The target was an RNA polymerase sigma factor 70 region 4 type 2 domain-containing protein from Streptomyces.

Target sequence: MPGHLSHARLAPPRPTPPWSRSVTHTVHSPHPYADPAYRSLARLLALAVAEELESMPAAQRQVLVLRYYADLPIREIALVLHVPEGTIKSRLHTAQAAMRARLRQVKVI

Starting minibinder: MRRLRRLLRRRFRLGRRDRPRAARAARRYFRAYFPRYDVSPEAARRFVEEGADNPDVAAVLFRMVGDILEDD

Co-folded model of the target and the binder:
């Protein structure tokens, strides 16, 4: 599966292997991403999440991304940003509520 | 919505074993985009949209969405 650089891409000599849950980078059993519905849902959700993150206040966007994509616990986010843990908890809560409201508008048919 | 959350849970419970791998891959992808944790609006938008084409990053997206929508 290609990103912008798709199957028609002039990618490396070897295409990116399918995902594997038991092997490092080669998939031998069905991976959720091979399912067209999974890919369509991922793109749909990504558009909604990206839009909300872009419009979100900077402090909220930052903590949400650090918590989930950087996988940092609250304490580490607080250290990285030089902000008290209580403030991080409050920002994360507010960011989650805003994102939740946006996600409830997403129609999954 | 409850349907979306239920679908995410049912569809991806089999991927629980893959959570650490997806998290590591997503962290690696994140660091390439945001080496100093500076998450500008446009960069965040591109990161999430482009990440949807990466199975490991997309798994984190689904996990985040499921976590945020959890209200049972």
């Amino acid at each position: 599966m290609p990103g912008h650089l798709s199957h028609a891409r002039l990618a490396p000599p070897r295409p990116t292997p399918p995902w594997s849950r038991s092997v490092t980078h080669t998939v031998h059993s069905p991976h959720p991403y091979a399912d067209p519905a999974y890919r369509s849902l991922a793109r749909l959700l990504a558009l909604a999440v990206a839009e909300e993150l872009e419009s979100m206040p900077a402090a909220q966007r930052q903590v949400l991304v650090l918590r989930y994509y950087a996988d940092l616990p609250i304490r580490e986010i607080a250290l990285v940003l030089h902000v008290p843990e209580g403030t991080i908890k409050s920002r994360l809560h507010t960011a989650q509520a805003a994102m939740r409201a946006r996600l409830r508008q997403v129609k999954v048919i | 919505m409850r349907r979306l959350r239920r679908l995410l849970r049912r569809r991806f419970r089999l991927g629980r074993r893959d959570r650490p791998r997806a998290a590591r891959a997503a962290r690696r992808y994140f660091r390439a985009y945001f080496p100093r944790y500076d998450v500008s609006p446009e960069a965040a938008r591109r990161f999430v949209e482009e990440g949807a084409d990466n199975p490991d990053v997309a798994a984190v997206l689904f996990r985040m969405v499921g976590d945020i929508l959890e209200d049972d």

All structures and binding outcomes here were computed, not measured.

## Candidate 1: Phe62Trp

The call for Phe62Trp was that predicted binding went down. In the binder's fourth helix, Phe62 lay against target Tyr38, Leu41, Ala42 and Leu45. Tryptophan traded Tyr38 for Tyr33, and binder Ala52 lost target Arg43, so the larger ring probably fitted less comfortably. The starting design remained the reference.

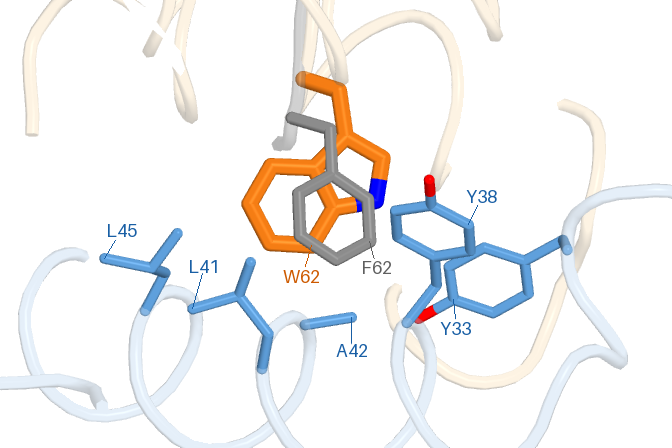
Phe62Trp beside target Tyr33, Tyr38, Leu41, Ala42 and Leu45, with the old side chain gray, the new one orange and target residues blue. Throughout, dashed lines are the polar contacts of just the one model drawn; the text counts only contacts that most of the models share.

## Candidate 2: Ala52Gly

Ala52Gly lowered the modelled affinity. Ala52, in the third helix, rested on target Ala42 and Arg43, whereas glycine only grazed Ala42 and Ala46. Binder Leu61 also lost Ala42. The methyl group may have both filled space and steadied the helix.

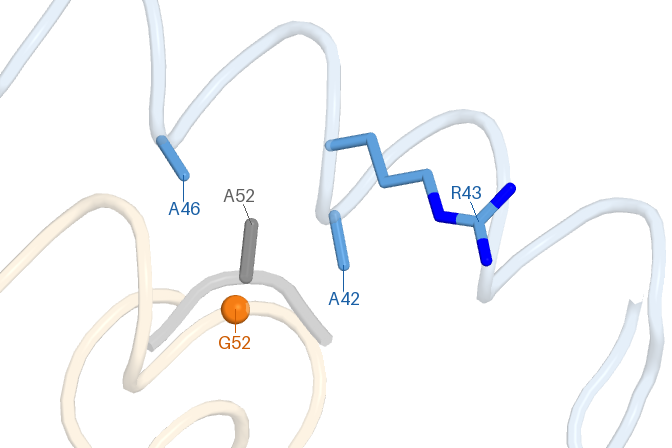
Ala52Gly with target Ala42, Arg43 and Ala46.

## Candidate 3: Arg3Tyr

With Arg3Tyr, the binder was predicted to bind about as strongly as the reference. This first-helix arginine had no lasting partner, and tyrosine merely brushed target Val108, apparently burying too little to matter. The arginine stayed.

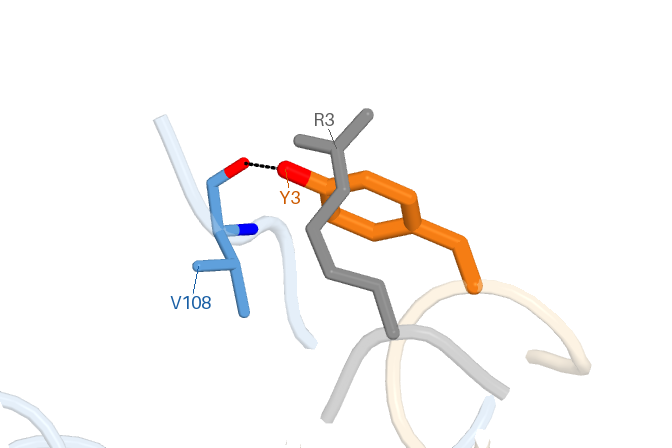
Arg3Tyr near target Val108.

## Candidate 4: Val39Ala

For Val39Ala, computed binding came out flat. Alanine gave up this loop valine's packing against target Arg61, Gln62 and Val65 but preserved the backbone hydrogen bond to Arg61. The main chain seemed to matter more than the side chain, though valine was retained.

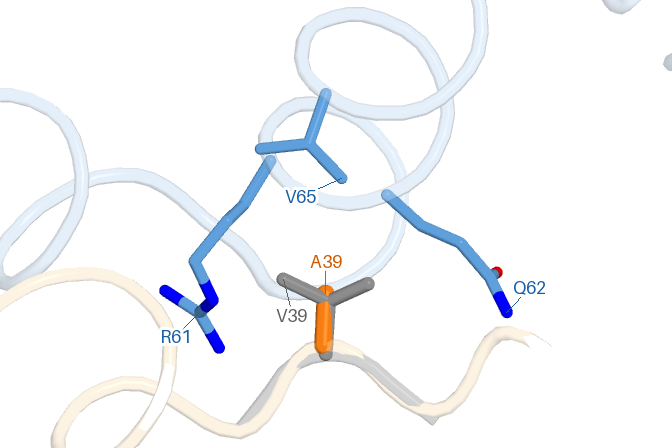
Val39Ala with target Arg61, Gln62 and Val65.

## Candidate 5: Ala23Gly, Asp53Asn, Leu61Tyr

Together, Ala23Gly, Asp53Asn and Leu61Tyr cut predicted affinity sharply, and the complex could no longer be placed reliably. Ala23 had only skimmed target Asp71, but Asp53 had formed a salt bridge with target Arg43, and Leu61 had nestled among target Ala42, Leu45, Ala46 and Val49. Crowding that hydrophobic patch, removing the charge or loosening the second helix could each have contributed.

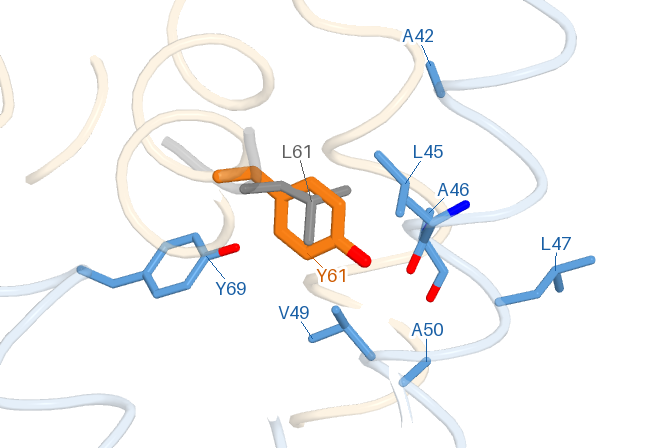
Leu61Tyr among target Ala42, Leu45, Ala46, Val49 and Tyr69.

## Candidate 6: Phe47Val, Glu49Ile, Phe62Ile

The candidate carrying Phe47Val, Glu49Ile and Phe62Ile was expected to bind about as well as the reference. Val47 still reached target Tyr69, and Ile49 added target Ala46 to its neighbors Leu47 and Ala50. Ile62 held target Tyr38 and Ala42 but lost Leu41 and Leu45. Gains and losses may have cancelled, and the set was not adopted.

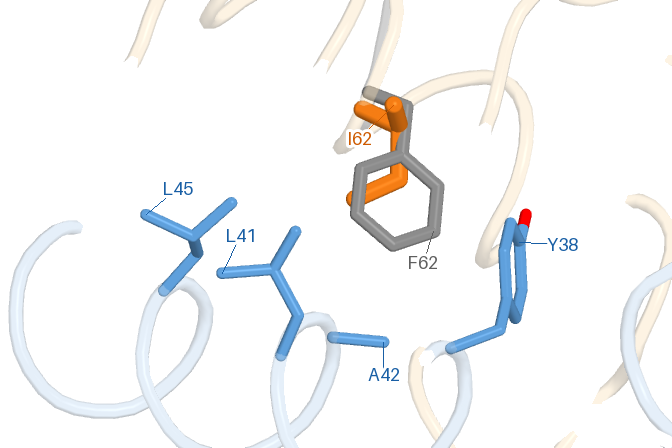
Phe62Ile with target Tyr38, Leu41, Ala42 and Leu45.

## Candidate 7: Ile68Asp

The prediction for Ile68Asp was weaker binding. Late in the fourth helix, Ile68 fitted against target Tyr68, Gln96, Met99 and Arg100, with a backbone hydrogen bond to the arginine. Aspartate made only glancing contact with Gln96 and Arg100, and binder Leu69 lost target Leu103. Despite the nearby positive charge, this site appeared to need hydrophobic bulk.

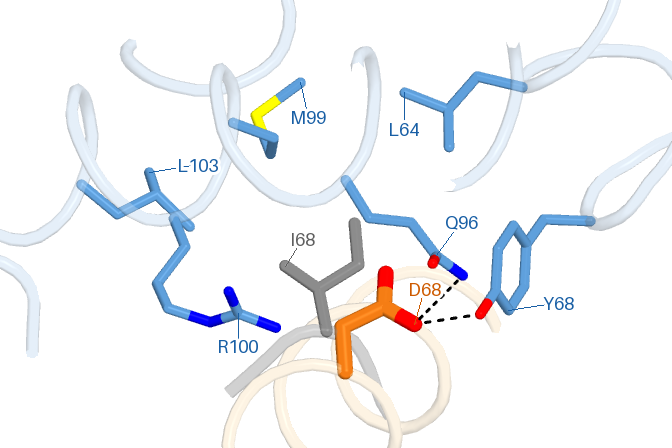
Ile68Asp with target Tyr68, Gln96, Met99, Arg100 and Leu103.

## Candidate 8: Asp56Glu

Asp56Glu left modelled affinity essentially unchanged. Neither acid at this fourth-helix position engaged the target consistently. Binder Arg27 lost its salt bridge to target Asp71 without evident cost, and the reference stood.

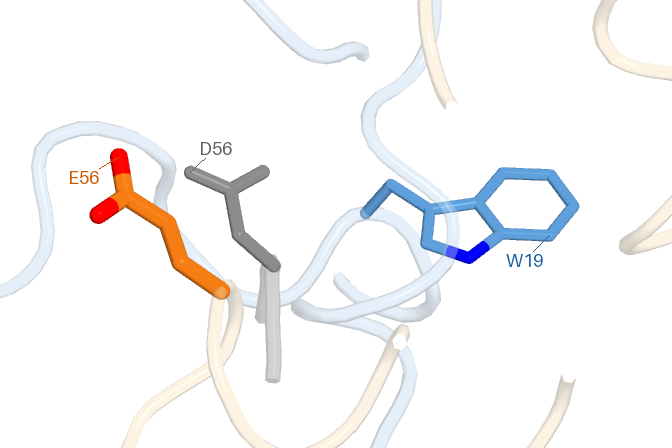
Asp56Glu near target Trp19.

## Candidate 9: Phe47Tyr, Val48Trp, Ile68Ala

With Phe47Tyr, Val48Trp and Ile68Ala, the binder was predicted to bind far more weakly than the reference. Tyr47 stayed on target Tyr69, and Trp48 kept valine's contacts with target Ala46, Val49, Ala50 and Tyr69 while hydrogen bonding to that tyrosine. However, Ala68 lost target Tyr68, Gln96 and the backbone bond to Arg100, and binder Phe30, Pro55 and Val57 shed contacts. Crowding in the third helix and a gap at position 68 were both plausible causes.

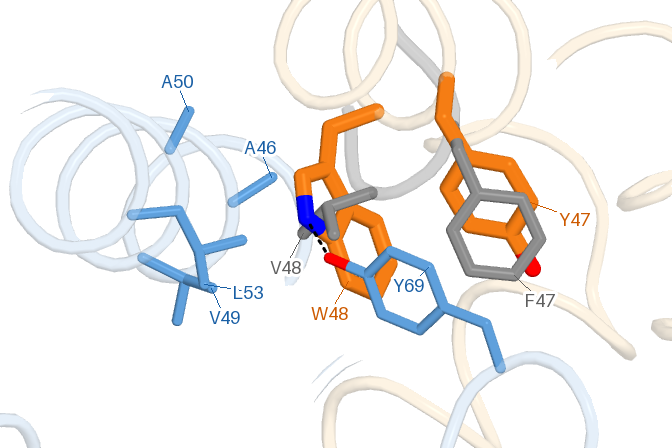
Val48Trp and Phe47Tyr with target Ala46, Val49, Ala50, Leu53 and Tyr69.

## Candidate 10: Asp71Asn

The computed call for Asp71Asn was no real change. The binder's Asp71, in its C-terminal tail, had no stable partner. Asparagine gained a backbone hydrogen bond to target Arg100, perhaps worth little at an exposed chain end, and was not kept.

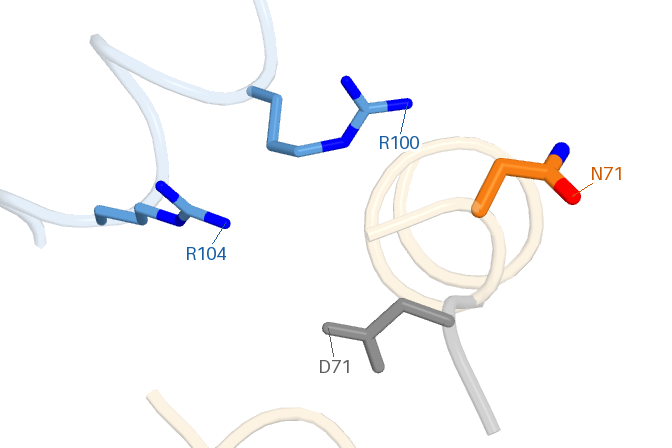
Asp71Asn with target Arg100 and Arg104.

## Candidate 11: Glu49Ile

On its own, Glu49Ile raised predicted affinity, and this candidate became the reference. Both residues sat against target Leu47 and Ala50, but isoleucine presumably suited that nonpolar surface better than a carboxylate, which is costly to shield from water. Binder Asp71 also gained a salt bridge with target Arg100. The benefit suggested that the accompanying swaps in candidate 6 had masked it.

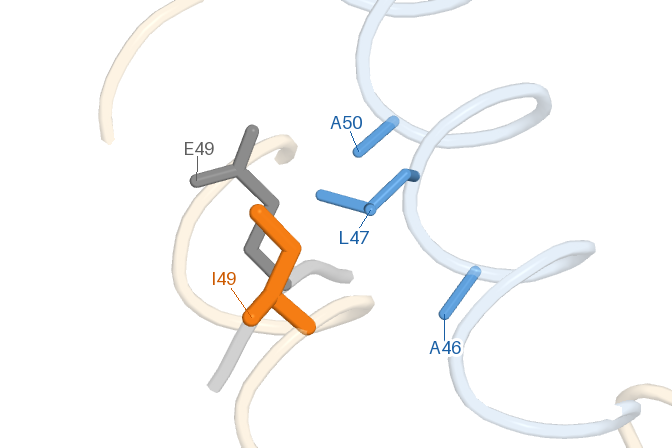
Glu49Ile with target Ala46, Leu47 and Ala50.

## Candidate 12: Ala32Glu

The Ala32Glu binder was modelled as binding on a par with the new reference. Glutamate lost this second-helix alanine's faint contact with target Pro15, and binder Tyr29 left target Trp19. Neither contact seemed important, and alanine stayed.

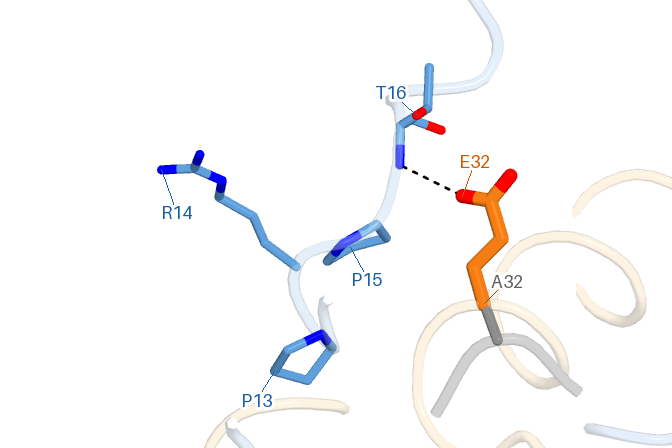
Ala32Glu near target Pro13, Arg14, Pro15 and Thr16.

## Candidate 13: Asp53Glu

For Asp53Glu, predicted binding went up, and the swap joined Ile49 in the reference. At the end of the third helix, glutamate preserved the salt bridge to target Arg43 while giving up contact with target Trp19. Binder Arg27 also gained a main-chain hydrogen bond with target Tyr69. The longer side chain may have reached Arg43 with less strain, letting the binder settle.

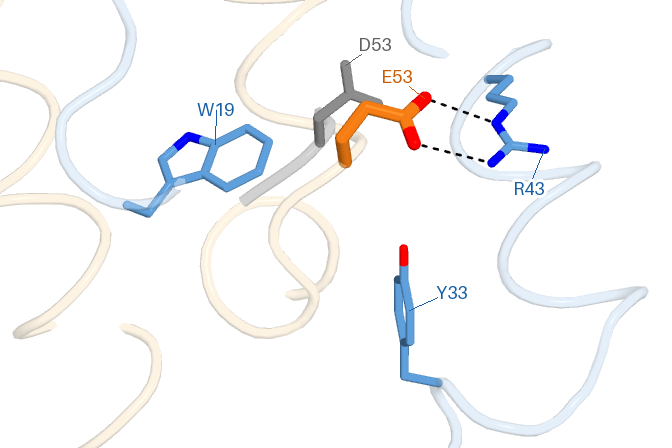
Asp53Glu with target Trp19, Tyr33 and Arg43.

## Candidate 14: Tyr29Arg

Tyr29Arg made little difference to expected affinity and was not carried forward. The second-helix tyrosine had leaned on target Trp19, whereas arginine found no regular partner. Again, that tryptophan looked dispensable.

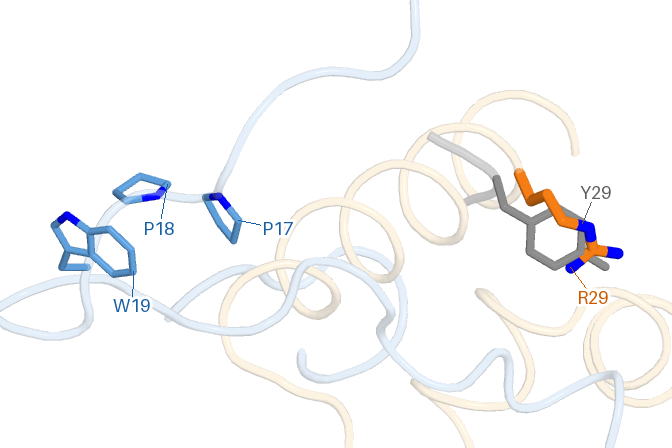
Tyr29Arg near target Pro17, Pro18 and Trp19.

## Candidate 15: Asp71Asn

Evaluated in the updated background, Asp71Asn was predicted to bind much like the reference. It exchanged what was now a salt bridge to target Arg100 for a backbone hydrogen bond. Binder Asp72 took over the bridge, possibly compensating, and the reference was unchanged.

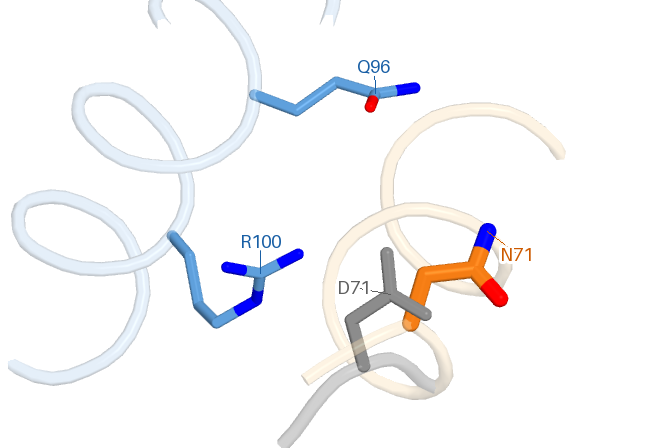
Asp71Asn with target Gln96 and Arg100.

## Candidate 16: Arg45Lys

The call for Arg45Lys was level binding in the model. Lysine lost some packing against target Glu54 but kept the salt bridge to it and the contact with target Ala50. Either positive side chain seemed adequate in this part of the third helix, and arginine remained.

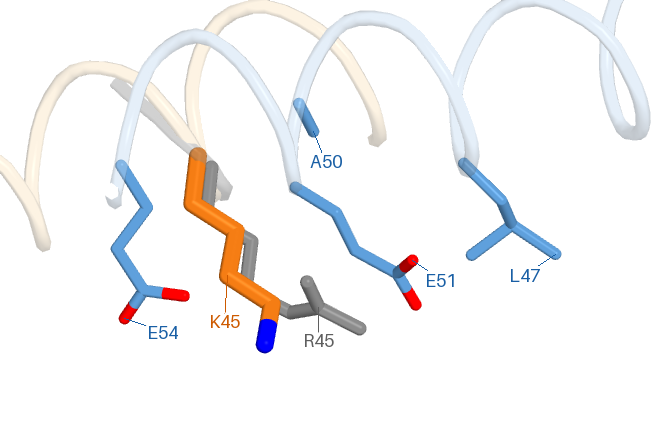
Arg45Lys with target Leu47, Ala50, Glu51 and Glu54.

## Candidate 17: Arg11Glu, Phe12Gln, Asp56Asn

Combining Arg11Glu, Phe12Gln and Asp56Asn reduced predicted affinity. In the first helix, Glu11 touched target Tyr38 instead of forming a salt bridge with target Asp35, and Gln12 abandoned phenylalanine's contacts with target Ala37, Tyr38 and Leu41. Asn56 lost a hydrogen bond to target His31. The binder shifted, breaking backbone bonds from its Pro55 and Ala59 to Tyr38 and bringing its Arg5 near target Arg104. The grip around Tyr38 had probably loosened, though no single swap could be blamed.

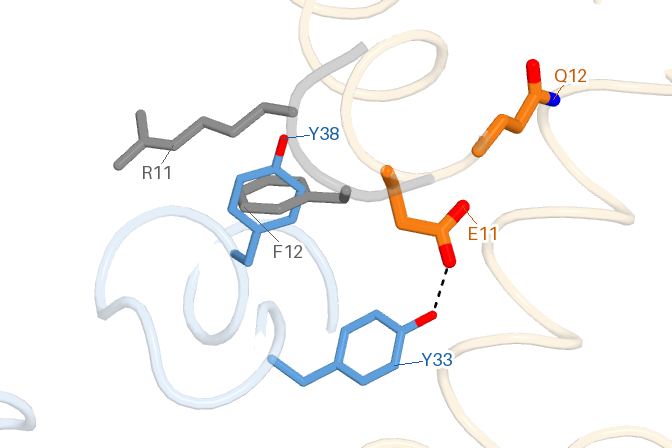
Phe12Gln and Arg11Glu with target Tyr33 and Tyr38, the old binder laid onto the new pose.

## Candidate 18: Arg36Asp, Ala43Gly, Asp71Ser

With Arg36Asp, Ala43Gly and Asp71Ser, the binder was predicted to bind more strongly than the reference, and all were kept. Position 36, in a loop, and position 43, in the third helix, had no persistent target contact before or after. Ser71 replaced the salt bridge to target Arg100 with backbone and side-chain hydrogen bonding, and binder Arg3 reached target Ile109. Less favorably, binder Glu42 approached target Glu54. The contacts did not establish which swap helped.

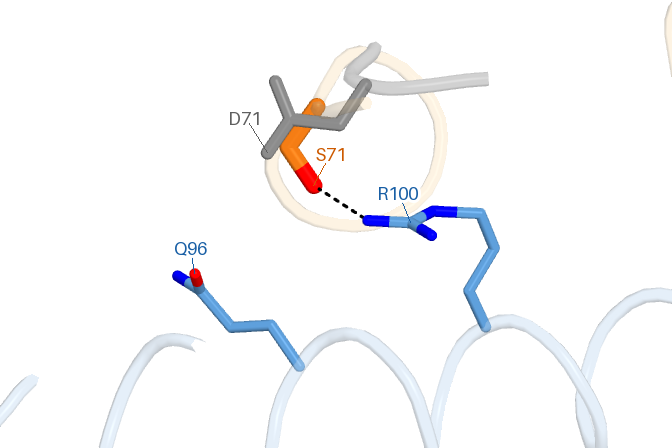
Asp71Ser with target Gln96 and Arg100.

## What the target wanted

Candidate 18 was the best overall, carrying Arg36Asp, Ala43Gly, Glu49Ile, Asp53Glu and Asp71Ser. Its interface was modelled with confidence, and its predicted binding was far stronger than the starting design's.

Final sequence: MRRLRRLLRRRFRLGRRDRPRAARAARRYFRAYFPDYDVSPEGARRFVIEGAENPDVAAVLFRMVGDILESD

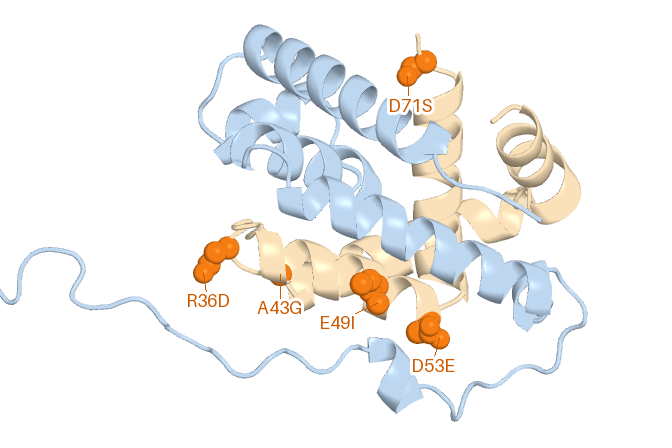
The final complex, with the target pale blue, the binder pale orange and side chains that differ from the start as orange spheres.

The predictions favored a close hydrophobic fit along the target helix spanning Tyr38 to Ala50. Binder Phe12, Val48, Leu61 and Phe62 covered it, with alanine preferred to glycine at 52 and isoleucine to glutamate at 49. Binder Ile68 supplied nonpolar bulk against target Tyr68, Met99 and Arg100, while binder Phe30, Tyr37 and Phe47 met the stretch from target Val65 to Ala70.

Around that core, the models favored an acid at binder position 53 for target Arg43, preferably glutamate, and accepted either arginine or lysine at 45 for target Glu54. Binder Arg11 paired with target Asp35, and position 71 needed no charge to engage target Arg100.

The predictions argued against tryptophan at binder position 62, glycine at 52 and aspartate at 68. Large aromatics at 48 or 61, alanine at 68, and an acid at 11 with a polar residue at 12 were also suspect, though tested only in combinations. Swaps at the peripheral binder positions 3, 29 and 32 offered no predicted gain.